Edits to an antibody Fv against Campylobacter acyl carrier protein

The starting design was an antibody Fv that sat against a largely helical face of Campylobacter acyl carrier protein. Residues are numbered sequentially along each chain. All structures and outcomes here are model predictions, and experiments might show different effects.

Target sequence: MEEIRAIFKQIGKDEIDEFYEDLVFGGFIDSLDIINLVNAIENKFEIEIDLEDITPENFYSFQTIRELICKSQKK

Starting design: VH: EVQLLESGGGLVQPGGSLRLSCAASGFTFSDYGMAWVRQAPGKGLEWVSLLSGGGGNTYYADSVKGRFTISRDNSKNTLFLQMNRLRVEDTAVYFCVRAVFDDFYIMDLWGRGTLVTVSS VL: DIQMTQSPSTLSASVGDRVTMTCRASQTTFLALAWYQQKPGKAPKLLIYQASTLQSGIPSRFSGSGSGTEFTLTISSLQPDDVATYYCQQSFGGFTFGLGTKVEIK

Structure prediction before any mutation:
């Protein structure tokens, strides 16, 4: 969770923490923020996130983002 | 037979209120998200509101936020739209829509619509 | 919300023609795009979701392609039953529809 919080801080979304839910449909982050998150995640964890996995559900919360990172690491 | 049937449309003056209902049958209503989409006469489609299946999250288009309320009664397989402070630009056919969630909301089942006319 | 621009507004073609229409998004929708068919006086019908996945029961002459900000619906061989207005819809941020492409037969 600290790693994901640091990534949100890096993209200028410091107000978002592990207790936020519904990040995309709730309007806390938009598709441009997702581009920045994906780039930061891919660089930090040295992974490639598939385009088909870039969805509002996978970016629902810090927990779902962590699950997405784990999924992408197992390839 | 899988169906959505809207009711409650009609003529109303600006500033008035209407309550739309949508009766669902042929599927497990509580498992699905539901939405309202409208179409002004001779115009394109405009999303109005969505209610998620499991979490009870509600979403509204900016044009109706604060005026419209989406709700459901799972025991009656019924979706509602409470429309308050109606404006002439709310005149449209209102479609009840089933919103299947599979990473995205997918609007796969549509009712035939109910007409709301807002006019003096 | 993400704005959707469809083109052309109206498309006239002959039976059997390959027809193509486009949808452009103001921001990336990634793959979160659907296509609908609407005939006059009828409710819309889902054709394509997730940019390219054909809905069950839809003829294989319909196909979708694209990602990000540019998407295409193609009818490989236009049939009389395909006379309709076609709408795209993004579902990544809000649920915005395009203004539609009306398909007519010459």
């Amino acid at each position: 969770m600290e790693e994901i919080r640091a990534i949100f801080k890096q993209i200028g979304k410091d107000e978002i923490d592990e207790f936020y839910e519904d990040l995309v449909f709730g309007g806390f982050i938009d598709s441009l923020d997702i581009i920045n998150l994906v780039n930061a995640i891919e660089n930090k964890f040295e992974i490639e996130i598939d385009l088909e996995d870039i969805t509002p559900e996978n970016f629902y919360s810090f927990q779902t983002i962590r699950e997405l990172i784990c999924k992408s690491q197992k390839k | 037979e899988v169906q959505l049937l809207e009711s409650g449309g009609g003529l109303v003056q600006p500033g008035g209120s209407l309550r739309l209902s949508c009766a669902a049958s042929g599927f497990t209503f509580s498992d699905y998200g539901m939405a309202w989409v409208r179409q002004a006469p001779g115009k394109g489609l405009e999303w109005v509101s969505l209610l998620s299946g499991g979490g009870g999250n509600t979403y509204y288009a900016d044009s109706v936020k604060g005026r419209f309320t989406i709700s459901r009664d799972n025991s009656k397989n019924t979706l509602f739209l409470q429309m308050n402070r109606l404006r002439v630009e709310d005149t449209a056919v209102y479609f009840c829509v089933r919103a299947v969630f599979d990473d995205f909301y997918i609007m796969d089942l549509w009712g035939r619509g109910t007409l709301v006319t807002v006019s003096s | 919300d993400i704005q959707m621009t469809q083109s052309p507004s109206t498309l006239s073609a002959s039976v059997g023609d390959r027809v193509t229409m486009t949808c452009r998004a103001s921001q990336t929708t990634f793959l979160a795009l659907a296509w609908y068919q609407q005939k006059p006086g009828k409710a819309p019908k889902l054709l394509i979701y997730q940019a390219s996945t054909l809905q069950s029961g839809i003829p294989s002459r319909f196909s979708g392609s694209g990602s990000g900000t540019e998407f295409t619906l193609t009818i490989s061989s236009l049939q009389p039953d395909d006379v309709a207005t076609y709408y795209c819809q993004q579902s990544f941020g809000g649920f915005t529809f395009g203004l539609g492409t009306k398909v007519e037969i010459k």

Light Gln27 and Thr28 hydrogen-bonded to target Ser31, while light Phe30, Leu31 and Phe92 covered a mostly nonpolar patch including target Val24, Ile34, Ile35, Leu51 and Pro56. Target Phe25 met light Phe95, heavy Tyr105 and heavy Tyr59, which also hydrogen-bonded to target Asp22. Heavy Phe101, Asp103 and Phe104 lay along target Thr55 to Glu57. Each variant was made from and compared with the reference, the best design up to that point, initially this one.

Heavy Asp103Lys with light Ser91Lys came out ahead in the prediction and became the reference. Heavy Asp103 had rested against target Thr55, whereas the lysine hydrogen-bonded through its backbone to target Glu57. Light residue 91 only grazed target Phe25 and Pro56 in either form. Exchanging negative for positive charge may have suited this acidic surface.

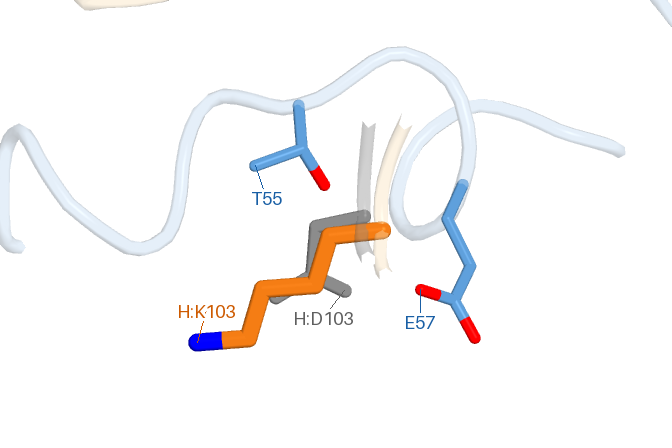
Heavy Asp103Lys with target Thr55 and Glu57, showing the old side chain in gray, the new one in orange and target residues in blue. These views use one predicted model apiece and draw its polar contacts as dashes; a bond that most other predictions lack is treated as absent in the text.

Predicted affinity increased with heavy Asn57Arg/Phe104Tyr, and both edits were carried forward. Where the asparagine had been marginal, heavy Arg57 formed a salt bridge with target Glu57 and lay against Tyr60. Heavy Phe104 had no stable contact in the reference, but the tyrosine covered target Thr55 and Pro56 and hydrogen-bonded to the Ile54 backbone, presumably through its added hydroxyl. Either gain could have contributed.

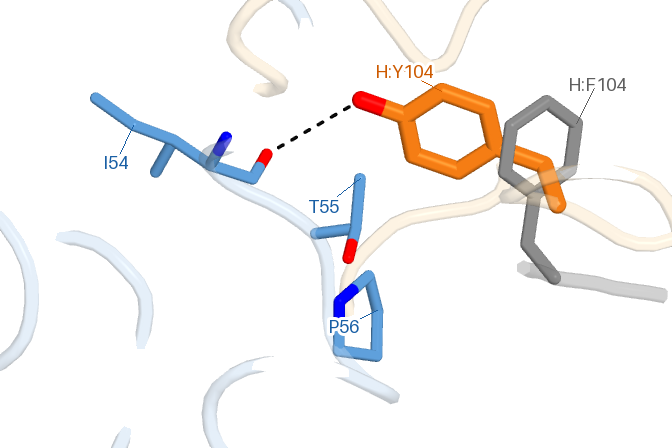
Heavy Phe104Tyr with target Ile54, Thr55 and Pro56.

Heavy Arg57Ile with light Gln27Phe was predicted to be severely damaging. The isoleucine rested on target Asp22, giving up the Glu57 salt bridge and Tyr60 contact. The phenylalanine lost the glutamine's hydrogen bond to target Ser31 and its contact with Leu32, and light Thr28 fitted less closely against Ser31. Neither nonpolar replacement could supply the polar interaction it displaced.

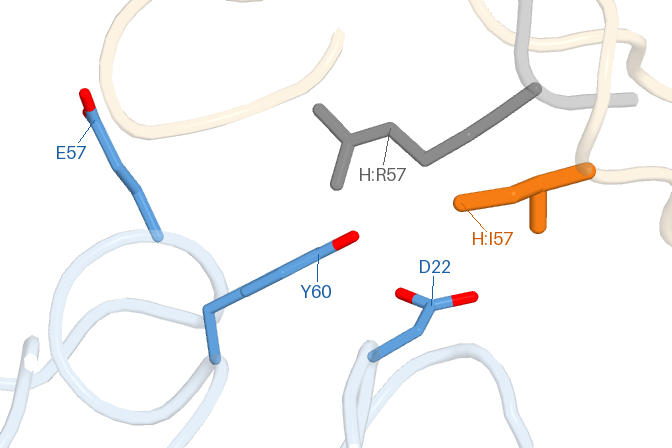
Heavy Arg57Ile with target Asp22, Glu57 and Tyr60.

Light Lys91Pro/Phe95Tyr fell far behind in the prediction. The proline moved against target Pro56, the tyrosine stayed on Phe25, and light Gln50 gained a hydrogen bond to the target Glu52 backbone. However, heavy Phe101 left target Glu57, and heavy Tyr104 lost its Ile54 bond and Pro56 contact. The edits may have disturbed the neighboring heavy-chain loop, perhaps through proline's constrained backbone.

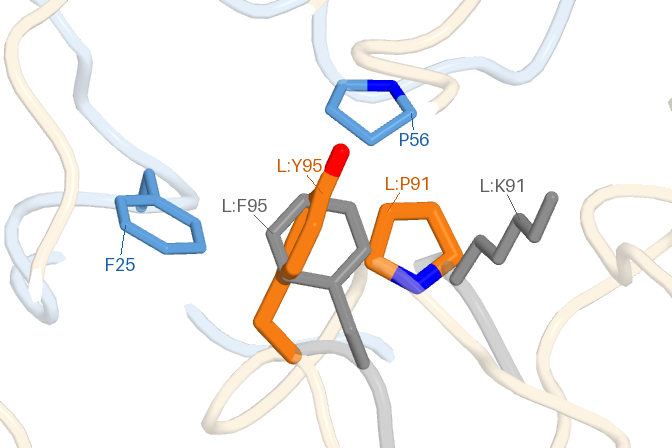
Light Lys91Pro/Phe95Tyr with target Phe25 and Pro56.

By the model, heavy Arg57Phe/Tyr104Asp was much less likely to bind. Both new side chains only skimmed the target, leaving neither the Glu57 salt bridge nor the Ile54 hydrogen bond. The Fv shifted, loosening light Gln27 and Thr28 from target Leu32 and Ser31. A short carboxylate near target Glu57 was probably a poor substitute for a ring.

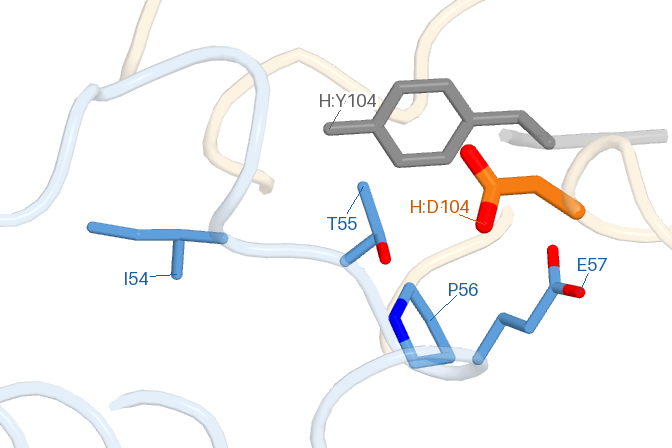
Heavy Tyr104Asp with target Ile54, Thr55, Pro56 and Glu57.

With heavy Arg57Lys/Tyr59Val, predicted affinity decreased sharply. Although still positive, the lysine lay against target Asp22 instead of reaching Glu57 and Tyr60. The valine kept the contact with target Phe25 but lost the tyrosine's hydrogen bond to Asp22. Charge alone did not preserve the salt bridge in this pairing, suggesting a role for arginine's longer, flat-ended side chain.

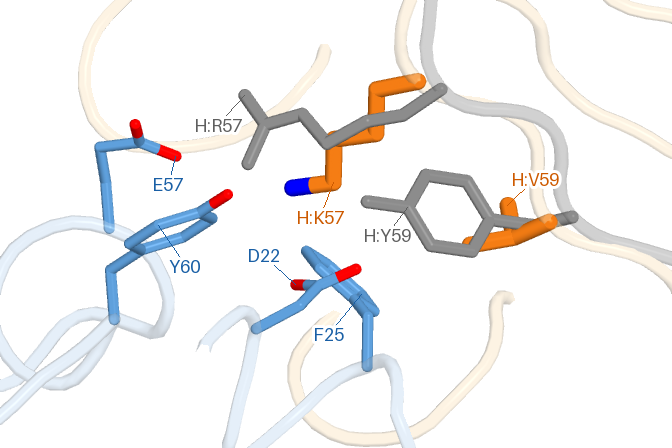
Heavy Arg57Lys/Tyr59Val with target Asp22, Phe25, Glu57 and Tyr60.

Heavy Arg57Asn/Tyr59His came out behind in the prediction. The histidine kept the hydrogen bond to target Asp22 and added one to the Phe25 backbone, the asparagine bonded to Tyr60, and the heavy Tyr104 backbone bonded to Glu57. These gains apparently did not offset losing the salt bridge and the contact between light Phe92 and target Ile54.

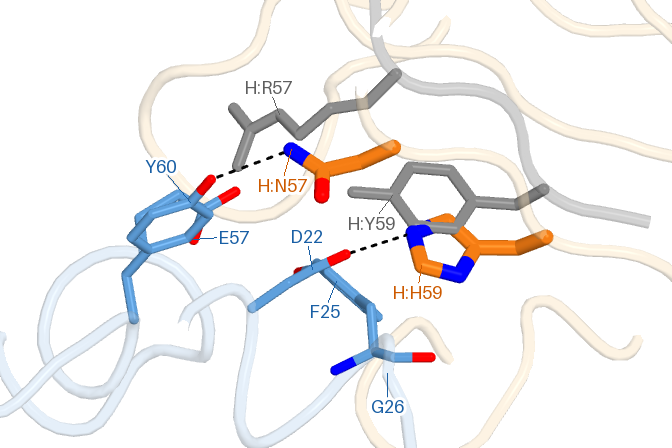
Heavy Arg57Asn/Tyr59His with target Asp22, Phe25, Gly26, Glu57 and Tyr60.

Light Leu31Ile/Gly94Glu was predicted to be highly damaging. Like the leucine, the isoleucine touched target Leu51 and Glu52. The glycine had been just within reach of target Phe25, and the glutamate found no lasting partner. These small contact changes did not explain the outcome, although added negative charge near an acidic target may have contributed.

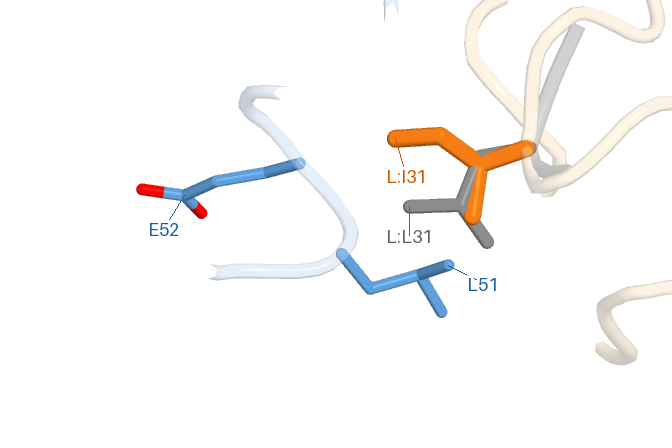
Light Leu31Ile with target Leu51 and Glu52.

Heavy Phe101Tyr with light Gln27Arg was less likely to bind, by the model. The tyrosine lay against target Glu57 as the phenylalanine had, and heavy Lys103 formed a backbone hydrogen bond to that residue. The arginine still touched target Leu32 but lacked the glutamine's bond to Ser31, a plausible source of the decline.

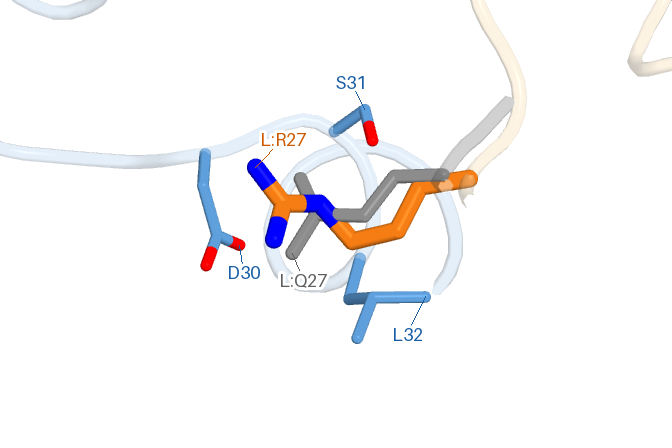
Light Gln27Arg with target Asp30, Ser31 and Leu32.

Predicted affinity decreased greatly with heavy Phe101His/Tyr104Leu. The complex could not be placed reliably, so the new contacts were unknown. The replaced rings had covered target Thr55 to Glu57, and leucine had no hydroxyl to offer the Ile54 backbone, so the pair may have removed an important anchor.

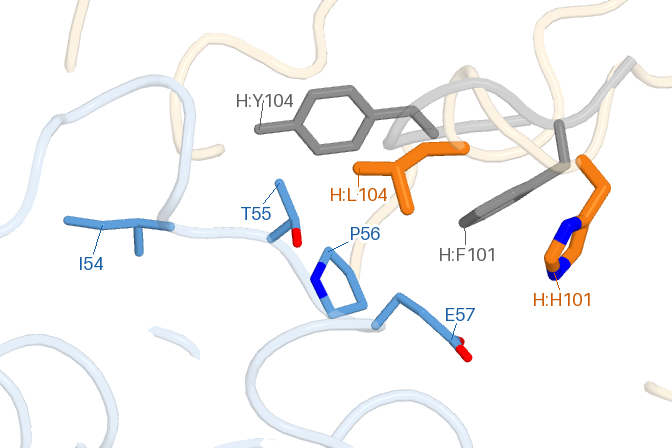
Heavy Phe101His/Tyr104Leu, overlaid on the reference pose, with target Ile54, Thr55, Pro56 and Glu57.

Heavy Phe101Val/Tyr104Trp was predicted to be damaging. The shorter valine lost hold of target Glu57, although heavy Tyr105 gained a hydrogen bond there. The tryptophan retained Thr55 on the target but neither Pro56 nor the Ile54 bond, suggesting that a larger ring could not reproduce the tyrosine's fit.

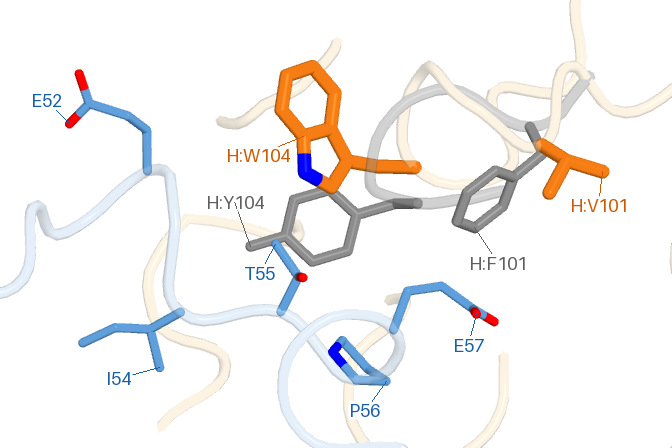
Heavy Phe101Val/Tyr104Trp with target Glu52, Ile54, Thr55, Pro56 and Glu57.

The prediction put heavy Arg57Val/Tyr59Lys far behind the reference. The valine merely brushed target Asp22, and the Glu57 and Tyr60 contacts disappeared. The lysine lay along target Phe25 without pairing with Asp22, despite their opposite charges. Losing both polar anchors probably accounted for the drop.

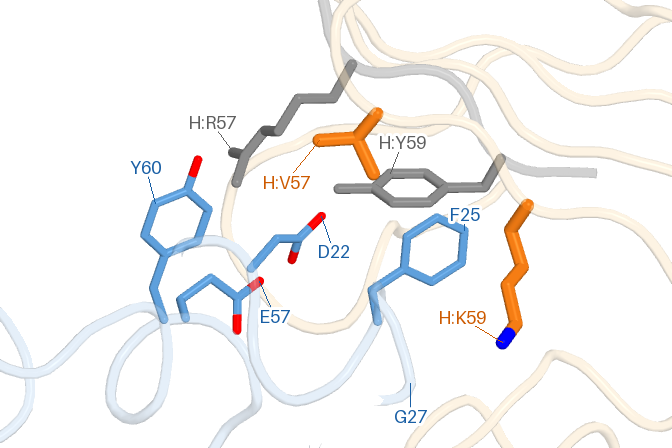
Heavy Arg57Val/Tyr59Lys with target Asp22, Phe25, Gly27, Glu57 and Tyr60.

Heavy Lys103His with light Phe92Leu was far less likely to bind, according to the model. Heavy residue 103 was peripheral in both forms. Light Leu92 kept target Val24, Ser31 and Pro56 but lost Ile34, Ile54 and Thr55, and light Gln27 and Thr28 loosened from Leu32 and Ser31. The smaller side chain probably underfilled the central nonpolar patch.

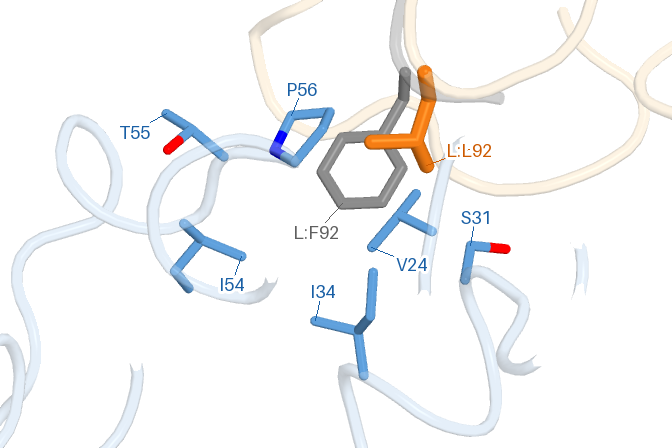
Light Phe92Leu with target Val24, Ser31, Ile34, Ile54, Thr55 and Pro56.

Light Thr53Lys/Gly94Leu was predicted to be advantageous and became the reference. Light residue 53 made no persistent target contact before or after. The leucine settled against target Phe25, which the glycine had scarcely reached. That added nonpolar contact was the likeliest explanation, although the lysine's charge may have helped at a distance.

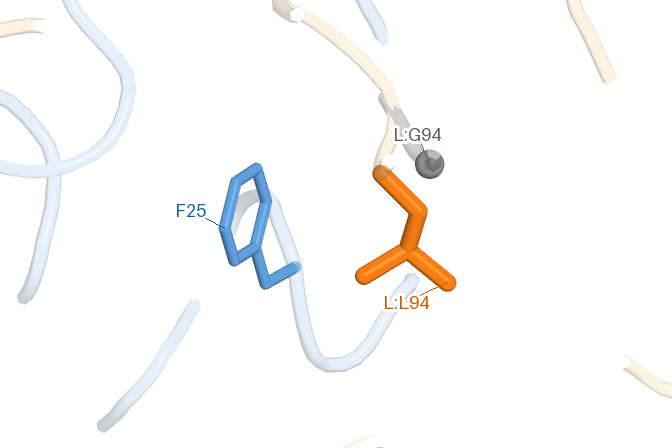
Light Gly94Leu with target Phe25.

Heavy Gly54Asp with light Lys91Ser came out ahead in the prediction, and both edits were retained. Heavy residue 54 stayed clear of the target, and light residue 91, restored to serine, remained at the fringe of target Phe25 and Pro56. Light Gln27 gained a hydrogen bond to target Asp30, which suggested an indirect effect. Since the Fv became more negative, overall charge was evidently no simple guide.

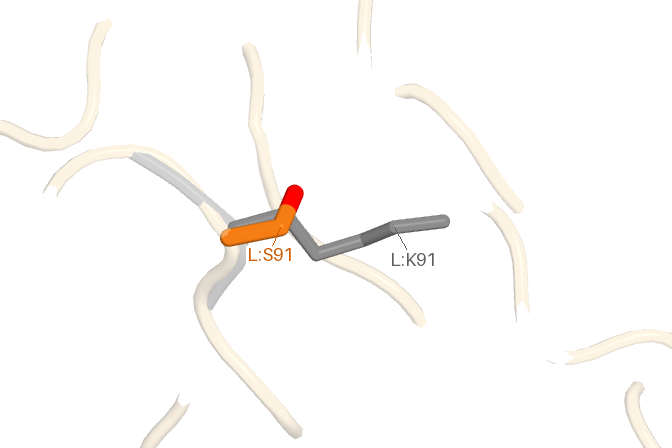
Light Lys91Ser, with no target residue near enough to be drawn.

For light Gln27Thr/Phe95Ile, predicted affinity decreased. The threonine kept the hydrogen bond to target Ser31 but lost Asp30 and Leu32, and the isoleucine no longer held the phenylalanine's contact with target Phe25. Both replacements were smaller and apparently lacked the necessary reach.

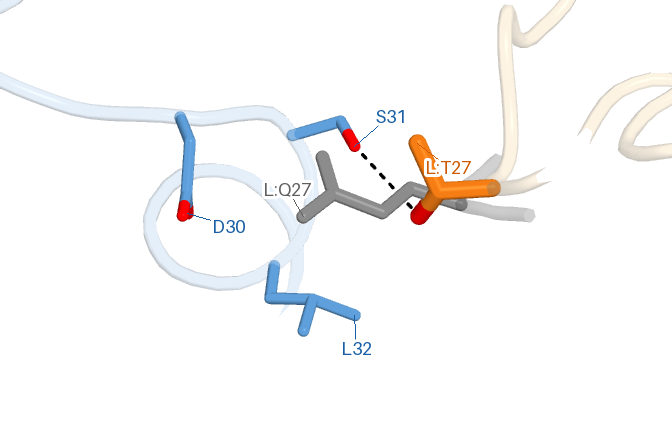
Light Gln27Thr with target Asp30, Ser31 and Leu32.

The best design overall carried heavy Gly54Asp/Asn57Arg/Asp103Lys/Phe104Tyr and light Thr53Lys/Gly94Leu. Its interface was modelled with confidence, and it was predicted to bind far better than the start.

Final design: VH: EVQLLESGGGLVQPGGSLRLSCAASGFTFSDYGMAWVRQAPGKGLEWVSLLSGDGGRTYYADSVKGRFTISRDNSKNTLFLQMNRLRVEDTAVYFCVRAVFDKYYIMDLWGRGTLVTVSS VL: DIQMTQSPSTLSASVGDRVTMTCRASQTTFLALAWYQQKPGKAPKLLIYQASKLQSGIPSRFSGSGSGTEFTLTISSLQPDDVATYYCQQSFGLFTFGLGTKVEIK

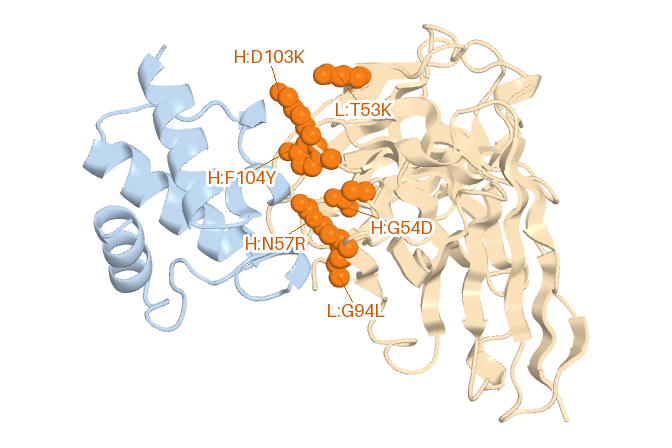
The whole final complex, with the target in pale blue, the Fv in pale orange and side chains differing from the start as orange spheres.

Because every variant combined two edits, individual preferences remained inferences. The predictions favored a nonpolar center: light Phe92 spanning target Val24, Ile34 and Ile54 to Pro56, beside light Phe30 and Leu31, with target Phe25 enclosed by light Leu94 and Phe95 and heavy Tyr59 and Tyr105. Around it they favored well-placed polar groups: heavy Arg57 for target Glu57, heavy Tyr59 for Asp22, heavy Tyr104 for the Ile54 backbone, and light Gln27 and Thr28 around Asp30 and Ser31. Heavy Phe101 supplied a ring against target Glu57. The predictions argued against shrinking the contacting aromatic residues, replacing these polar partners even with similar ones, and placing proline at light 91 or an acid at light 94 or heavy 104. This target appeared to want close nonpolar coverage, bordered by side chains with the length and shape to reach specific partners.